Changing a nanobody's interface with a heptose bisphosphate phosphatase

The target is D,D-heptose 1,7-bisphosphate phosphatase from the Alteromonas/Salinimonas group.

Target sequence: MKKALFLDRDGVINIDKGYVSRVSDFIFVEGIFKVIQRFCDKGMFPVIVTNQSGIGRGMYSEQEFAALSTWMQKQFQAHHLPTIPVYFCPHHPVEGKGQYKKLCNCRKPHAGMLLQAAADHNIDLTQSSLIGDSWRDIEAGENAGLKQLFYVSTNPLPATAIFNSNIKQVATVKEILSLPGCEV

Starting nanobody, numbered sequentially along the chain: QVQLQESGGGLVQAGGSLRLSCAASGRTSSGGVSGWFRQAPGKEREFVAAITWSGRRTYDADSVKGRFAISRDNAKNTVYLQMNSLKPEDTAVYYCAASVLGTRPGQAENYQYWGQGTQVTVSS

A model of the two together, with the target as the first chain:
Amino acid sequence: MKKALFLDRDGVINIDKGYVSRVSDFIFVEGIFKVIQRFCDKGMFPVIVTNQSGIGRGMYSEQEFAALSTWMQKQFQAHHLPTIPVYFCPHHPVEGKGQYKKLCNCRKPHAGMLLQAAADHNIDLTQSSLIGDSWRDIEAGENAGLKQLFYVSTNPLPATAIFNSNIKQVATVKEILSLPGCEV
Amino acid sequence: QVQLQESGGGLVQAGGSLRLSCAASGRTSSGGVSGWFRQAPGKEREFVAAITWSGRRTYDADSVKGRFAISRDNAKNTVYLQMNSLKPEDTAVYYCAASVLGTRPGQAENYQYWGQGTQVTVSS
Repeated sequence: MKKALFLDRDGVINIDKGYVSRVSDFIFVEGIFKVIQRFCDKGMFPVIVTNQSGIGRGMYSEQEFAALSTWMQKQFQAHHLPTIPVYFCPHHPVEGKGQYKKLCNCRKPHAGMLLQAAADHNIDLTQSSLIGDSWRDIEAGENAGLKQLFYVSTNPLPATAIFNSNIKQVATVKEILSLPGCEV
Repeated sequence: QVQLQESGGGLVQAGGSLRLSCAASGRTSSGGVSGWFRQAPGKEREFVAAITWSGRRTYDADSVKGRFAISRDNAKNTVYLQMNSLKPEDTAVYYCAASVLGTRPGQAENYQYWGQGTQVTVSS
């Protein structure tokens, strides 16, 4: 079974400008390539899990999202990273249009994308990690039973949060490289 | 660039079998799913089957369930479609496709790389 590194896209891989759908708006977060490489060197399988309600809201299409994702893979290749599978949720229970308006199990903080990736790639979730910049990412990781959660935020942790997963908070993605056990 | 090349198409009698191959070259098409689609004359392109990058999960269209099996050989960077119990209705051009997306593998718009297609003709 594989150990995975689950990655949010917006705010972790690219700077979050809201509904980023075009190459011209996609700016990589400082340090993200080195972070992914470090975890790959430790034998972890990287997987992107991203809420993309902009699709359901009609702001961009699945085809446009797929094209952006292909471009992103070329950038990973240029930085000597493997192809990184992408799982996305296009739904929104209120603002979604047509087929995208629904209460689903894939939209974070639900764990559905993580569970699907685990089934598809034979991932041991209990030995896997997640990097996210939103509390919904952290909750999705806990709901999936992940071992290690990296919360990229300066927001205070919720006072009542009791998690089985280990949570490490950093202000920036590149600071993950300085954490004990991540420097190698 | 990823290039996909299908082979193994041809003429077969109803009830027969064929195996299609899809060889990938360049940057691998792995990372999400590999799939097969088909298009009969005068019809829309339709989903046939898909397989995940690891080869551990497969998806089949209802019209081929139980008759067709998708598989992959990672050492050869090749995806196969084993087609059994063929019917005249299976006559189509079969296209190999690849996507970096693991979500919604039956949706053709989610596939970025496509082969040229191979003709399968099933005679009665």

All structures and binding outcomes here come from computed predictions, not measurements.

The first round applies S30T/S54H to the starting nanobody, the initial parent sequence. In CDR1, S30 grazes target T83, and in CDR2, S54 hydrogen-bonds to the backbone of target D120. The variant's interaction is predicted to lose strength against the parent. No reliable pose emerges. Histidine may be too bulky to replace serine against the backbone, but the two changes cannot be separated.

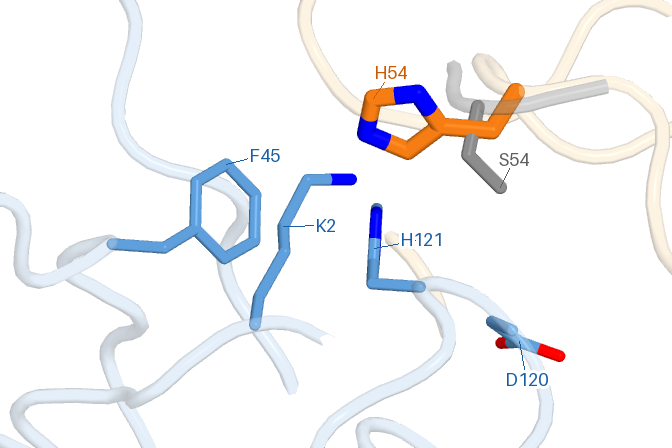
S54H near target D120 and H121, with the old side chain gray, the new one orange and target residues blue. Only one of the repeated predictions is pictured each time, with dashes for its possible hydrogen bonds; the discussion ignores those that don't recur across predictions.

R27Y/Y113V changes a CDR1 arginine resting on target Q77 and a CDR3 tyrosine resting on target T70. The predicted effect on binding is unfavorable, and the parent stays. The model cannot place this variant with confidence, so lost packing against the target helix is only a possible cause.

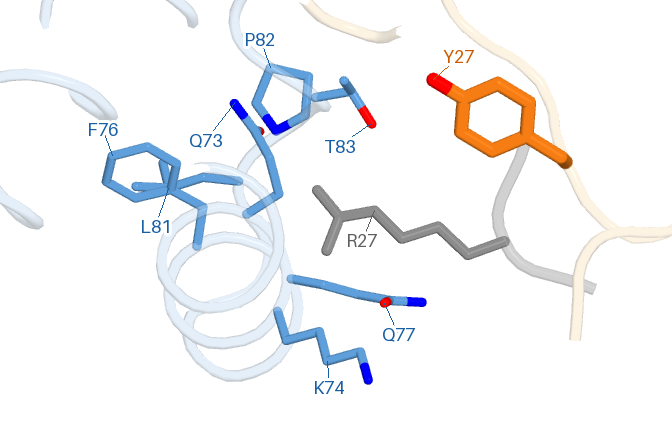
R27Y beside target Q77, L81, P82 and T83.

R27E/G32R/T103Y/Y113G revisits both positions and adds G32, which brushes target P85, and T103 in CDR3, which lies against target F88 and hydrogen-bonds to its backbone. This variant is expected to lose much affinity and is dropped. With no dependable pose, the loss cannot be assigned among such drastic changes of charge and size.

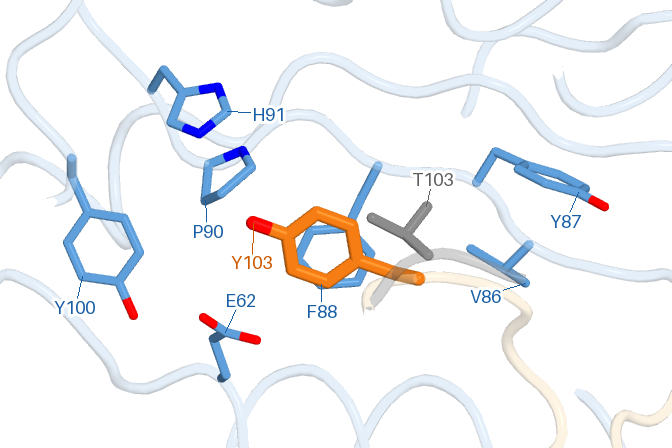
T103Y, laid onto the parent's pose, near target F88 and P90.

G32A/Q107R alters the same CDR1 glycine and a CDR3 glutamine with no steady target contact. The modelled interaction gains greatly in strength, and the variant becomes the parent sequence. R107 lies against target E62 and forms a salt bridge with it, while A32 only skims target P85, Y87 and H121. Binder R27 and W53 gain contacts, and T52 and Y59 each lose a hydrogen bond to target D120. Added positive charge beside E62 is a plausible cause, though alanine may also steady CDR1.

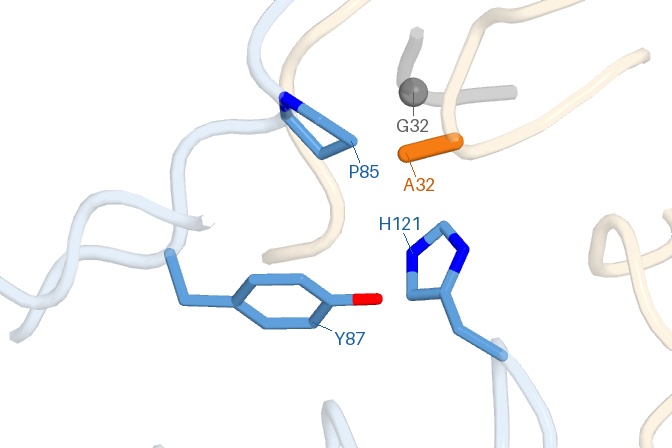
G32A beside target P85, Y87 and H121.

S30F/V100L enlarges two side chains. S30 lightly touches target T83, while V100 in CDR3 sits against target Q73 and T83 and pairs its backbone with that of V86, on a target strand. The computed effect is strongly unfavorable, so neither change is kept. No trustworthy pose results, and either side chain might crowd the region around T83.

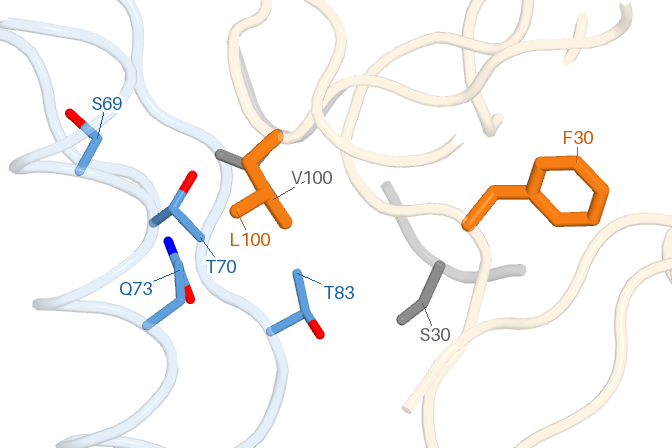
V100L and S30F near target S69, Q73 and T83.

L101F replaces a CDR3 leucine nestled among target F65, A66, V86 and F88. The variant is predicted to keep about the parent's affinity and is not adopted. The ring retains these partners and reaches target S69, while binder R56 loses its hold on target A119. This hydrophobic patch between helix and strand appears to accept either side chain.

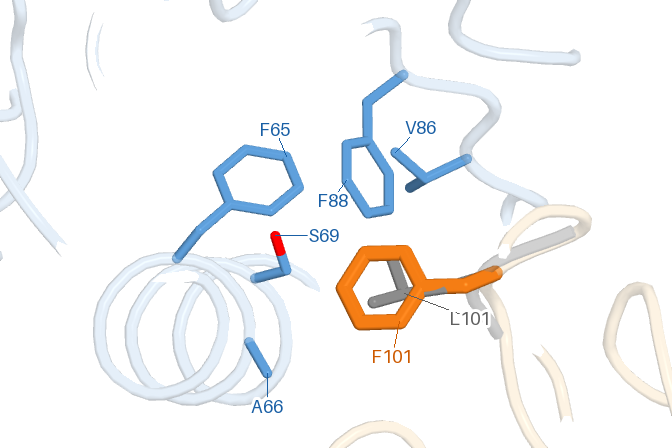
L101F among target F65, A66, S69, V86 and F88.

V100I adds one carbon to the valine that lies against target Q73 and T83. The modelled interaction loses much of its strength, and the parent stands. Isoleucine preserves the local contacts and adds target S69, but in CDR2, W53 leaves target H121 and S54 loses hydrogen bonds to the backbone of target A119 and D120. In this sequence, the extra bulk may shift how the whole nanobody sits.

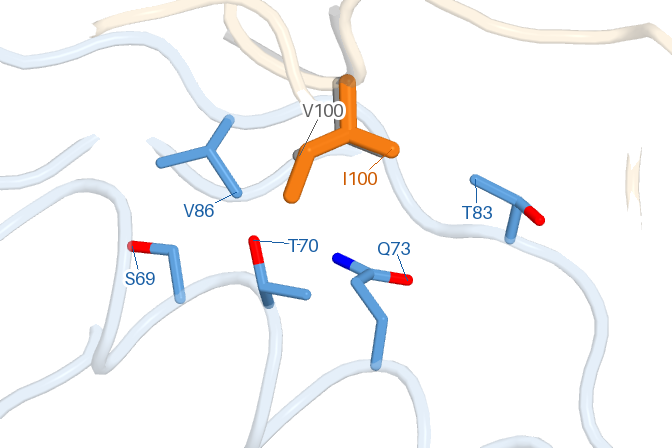
V100I near target S69, Q73, T83 and V86.

R104K changes a CDR3 arginine that lies against target E62 and F88, forms a salt bridge with E62 and hydrogen-bonds to target Q99. Its predicted effect is strongly unfavorable, and arginine stays. Lysine makes no steady target contact, and binder R27 loses hydrogen bonds along the target's L81 to T83 loop. Charge alone seems insufficient here, perhaps because the site suits a flat group that can both pack and hydrogen-bond.

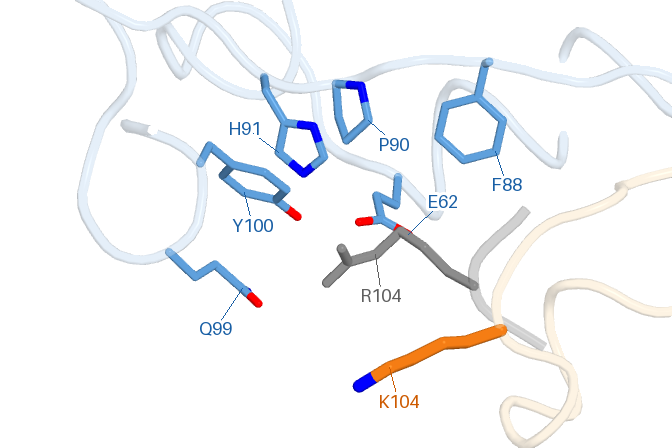
R104K near target E62, F88 and Q99.

S54D/R56L/V100I/R104K combines the previous two changes with two in CDR2. There, S54 hydrogen-bonds to the backbone of target A119 and D120, and R56 to the A119 backbone and target N122. The variant is expected to lose much affinity and is set aside. Its pose is uncertain. The CDR3 changes could suffice to explain the loss, and an aspartate near the acidic D120 may add repulsion.

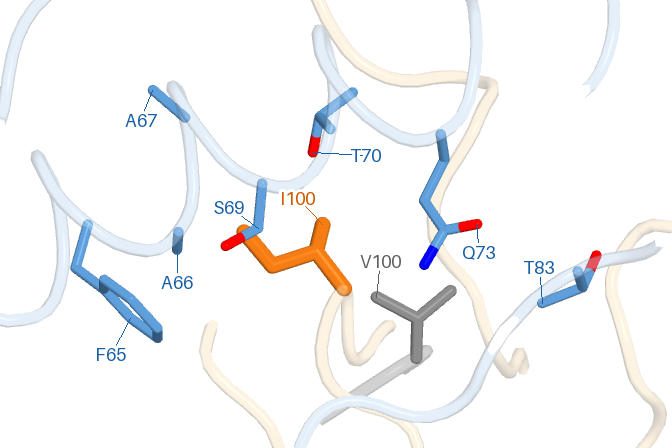
V100I near target S69, T70, Q73 and T83.

T52S removes a methyl group from a CDR2 residue resting on target D120. The interaction is predicted to gain strength, and this becomes the parent sequence. Serine still rests on D120, and binder R56 lets go of target A119. The contacts do not explain the gain.

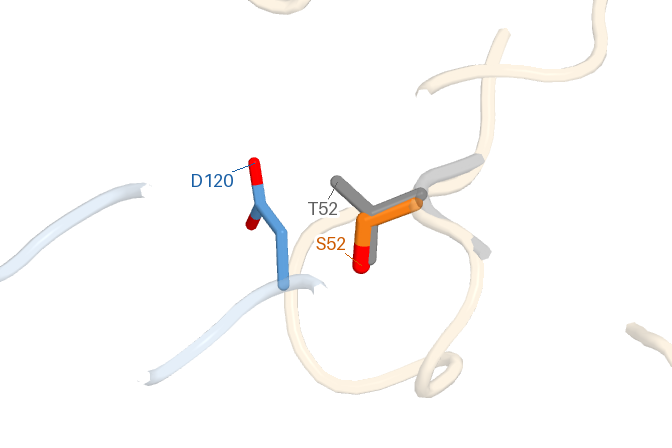
T52S beside target D120.

R104H/R107K replaces both arginines that form salt bridges with target E62. The computed effect on binding is about neutral, and the parent is retained. H104 lies against E62 and hydrogen-bonds to it, and K107 maintains the salt bridge at its position. Binder L101 gains contact with target F88, and N110 a hydrogen bond to E62. Histidine's flat, polar ring may do part of what lysine could not at 104, although the parent sequence and the accompanying change differ from that round.

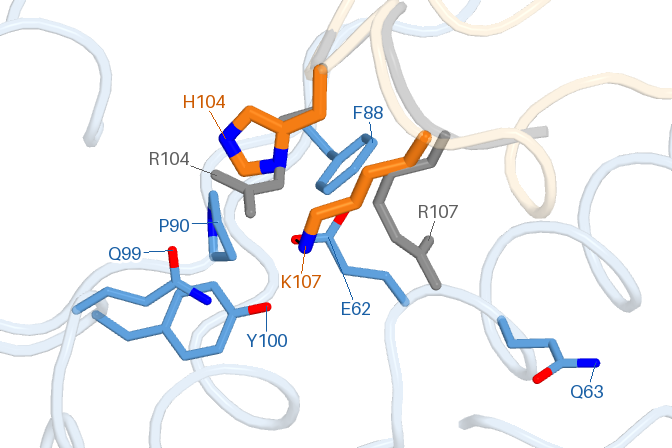
R104H and R107K around target E62, Q63 and F88.

W53K/N110L changes a CDR2 tryptophan lying against target K2 and H121 and a CDR3 asparagine that just reaches target E62 and A66. The variant is predicted to gain affinity and becomes the parent. K53 only skims target D120 and H121, whereas L110 settles against E62 and F88. Binder R107 no longer packs against E62 but keeps its salt bridge. Leucine may extend the hydrophobic contact around F88, though neither change is tested alone.

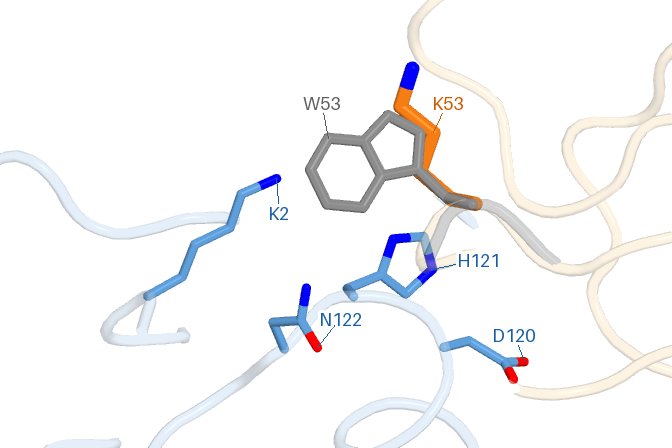
W53K near target K2, D120, H121 and N122.

S30G/G31I/V100I/L101F spans two loops. S30 now hydrogen-bonds to target T83, and G31 brushes T83 and H121. V100 rests on target Q73 and T83, and L101 on A66 and V86. The modelled interaction gains strength, and all four changes are carried forward. F101 covers target F65, A66, S69, V86 and F88, while I100 keeps Q73 and the V86 backbone pairing. G30 and I31 touch the target only lightly, and I100 and binder R27 both leave T83. Since V100I was costly alone and L101F neutral, their value appears to depend on context. A rearranged CDR1 may make room for isoleucine.

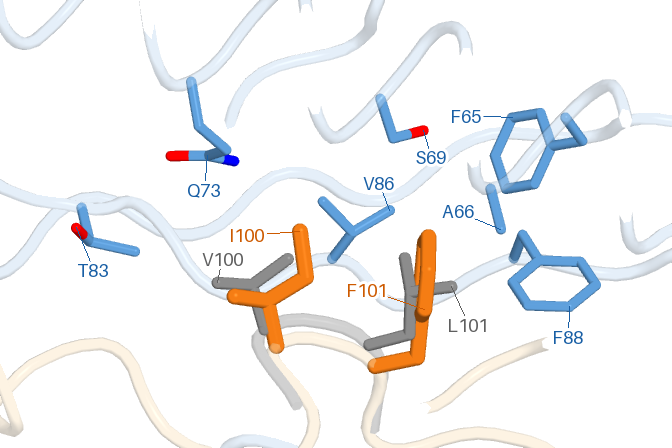
L101F and V100I among target F65, A66, S69, Q73, V86 and F88.

S52R/R56G changes the serine resting on target D120 and the arginine that hydrogen-bonds to target N122. The predicted effect is unfavorable, and the parent stays. R52 forms a salt bridge with D120 and reaches target Q116, but G56 has no steady contact and binder R57 leaves Q116. The new bridge apparently fails to offset these losses, or the larger side chain crowds its neighbors.

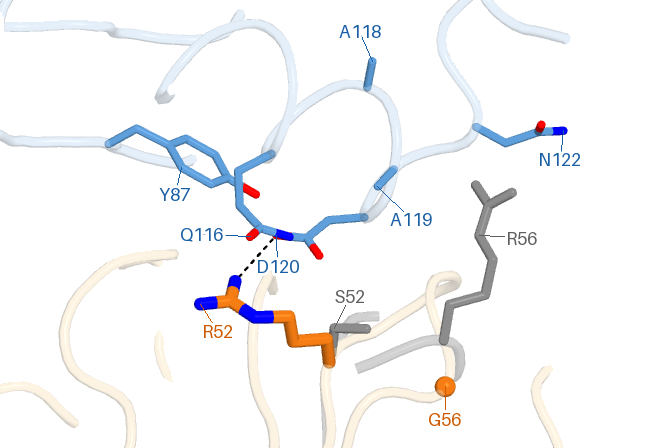
S52R and R56G near target Q116, D120 and N122.

G102L puts a side chain on the CDR3 glycine whose backbone hydrogen-bonds with that of target V86. The variant is expected to lose much affinity and is discarded. No convincing pose is found. This close approach to the target strand probably leaves little room, or needs a backbone shape that glycine adopts most easily.

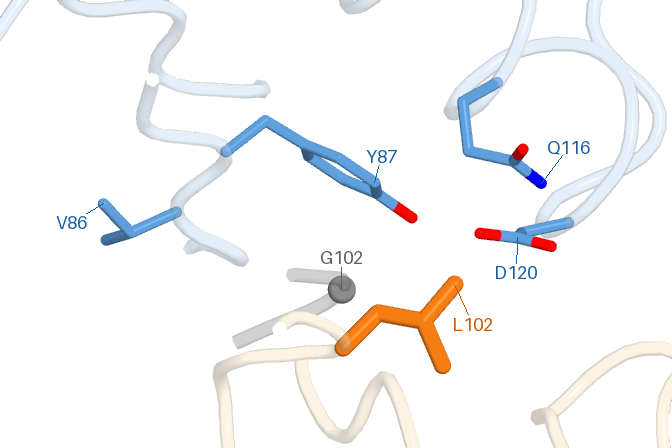
G102L near target V86 and Y87.

R27T/T103Y replaces two residues that hydrogen-bond to the target's backbone, R27 at L81 and T103 at F88. The interaction is predicted to keep roughly the parent's strength, and the changes are not adopted. T27 has no steady contact. Y103 gives up the hydrogen bond but lies against target F88 and P90, while binder R104 loses its packing on E62 and F88. New ring contact may balance the losses, and neither original residue seems indispensable.

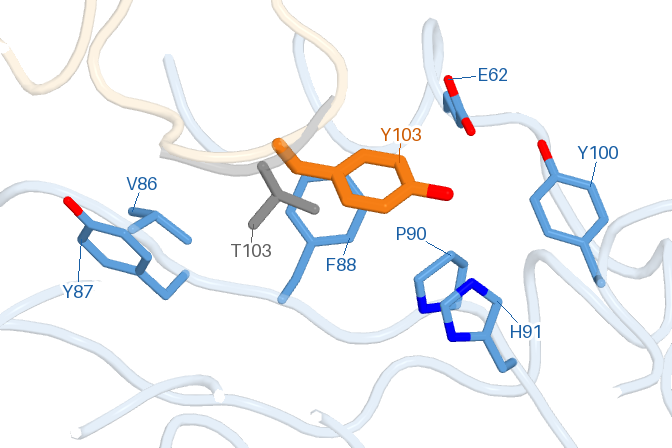
T103Y near target F88 and P90.

G102W places the largest side chain on the glycine paired with target V86. The computed effect is strongly unfavorable, and glycine stays. Again the model finds no reliable pose. As an aliphatic and an aromatic replacement fare alike, limited space or backbone geometry is the likely constraint.

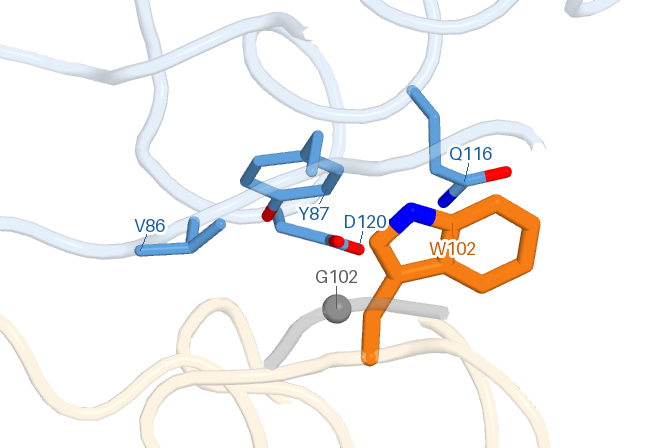
G102W near target V86, Y87, Q116 and D120.

A32P/E109V changes the alanine that skims target P85, Y87 and H121, and a CDR3 glutamate that rests on target Q63, close to the like charge of E62. The variant is predicted to gain affinity and becomes the parent. P32 packs against P85, and V109 keeps the Q63 contact without the repulsion. Binder I100 and Q112 gain contact with target S69 and T70, respectively. Charge relief and a stiffer CDR1 may both contribute.

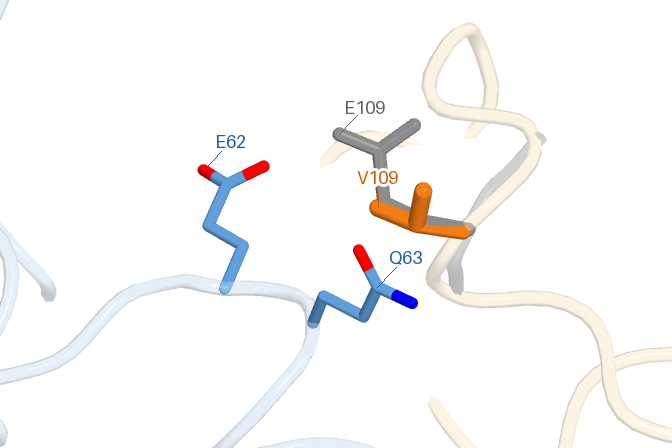
E109V beside target E62 and Q63.

This sequence is the best overall and is predicted to bind far better than the start, with a confidently modelled interface. It carries S30G/G31I/G32P/T52S/W53K/V100I/L101F/Q107R/E109V/N110L.

Final nanobody: QVQLQESGGGLVQAGGSLRLSCAASGRTSGIPVSGWFRQAPGKEREFVAAISKSGRRTYDADSVKGRFAISRDNAKNTVYLQMNSLKPEDTAVYYCAASIFGTRPGRAVLYQYWGQGTQVTVSS

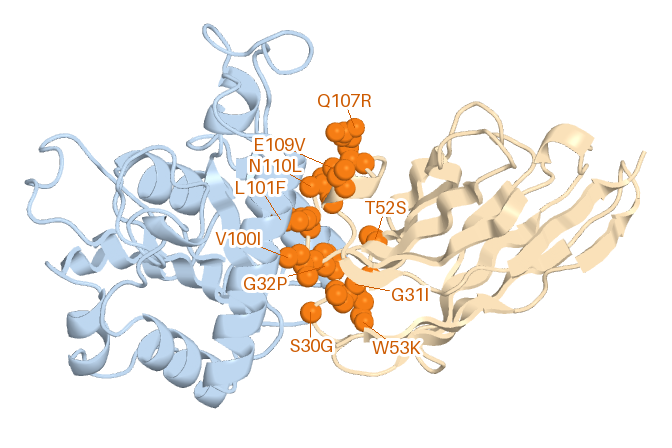
The final complex, with the target pale blue, the binder pale orange and side chains that differ from the start as orange spheres.

The predictions favor a binder whose CDR3 pairs with the target strand at V86 through the backbone of positions 100 and 102, with glycine at 102. Position 101 suits leucine or phenylalanine against target F65, A66, V86 and F88, and leucine at 110 adjoins that patch. Position 100 takes valine, or isoleucine in the right surroundings. Around target E62, they favor arginine at 104, a positive side chain at 107 and an uncharged one at 109. Histidine at 104 is tolerated alongside K107.

In CDR2, the favored arrangement has small serines at 52 and 54 against target D120, with R57 supplying a salt bridge there and R56 a hydrogen bond to target N122. In CDR1, proline at 32 fits against target P85. The predictions argue against bulk at 102, lysine at 104 and isoleucine at 100 as an isolated change, and more tentatively against an acidic side chain near target E62.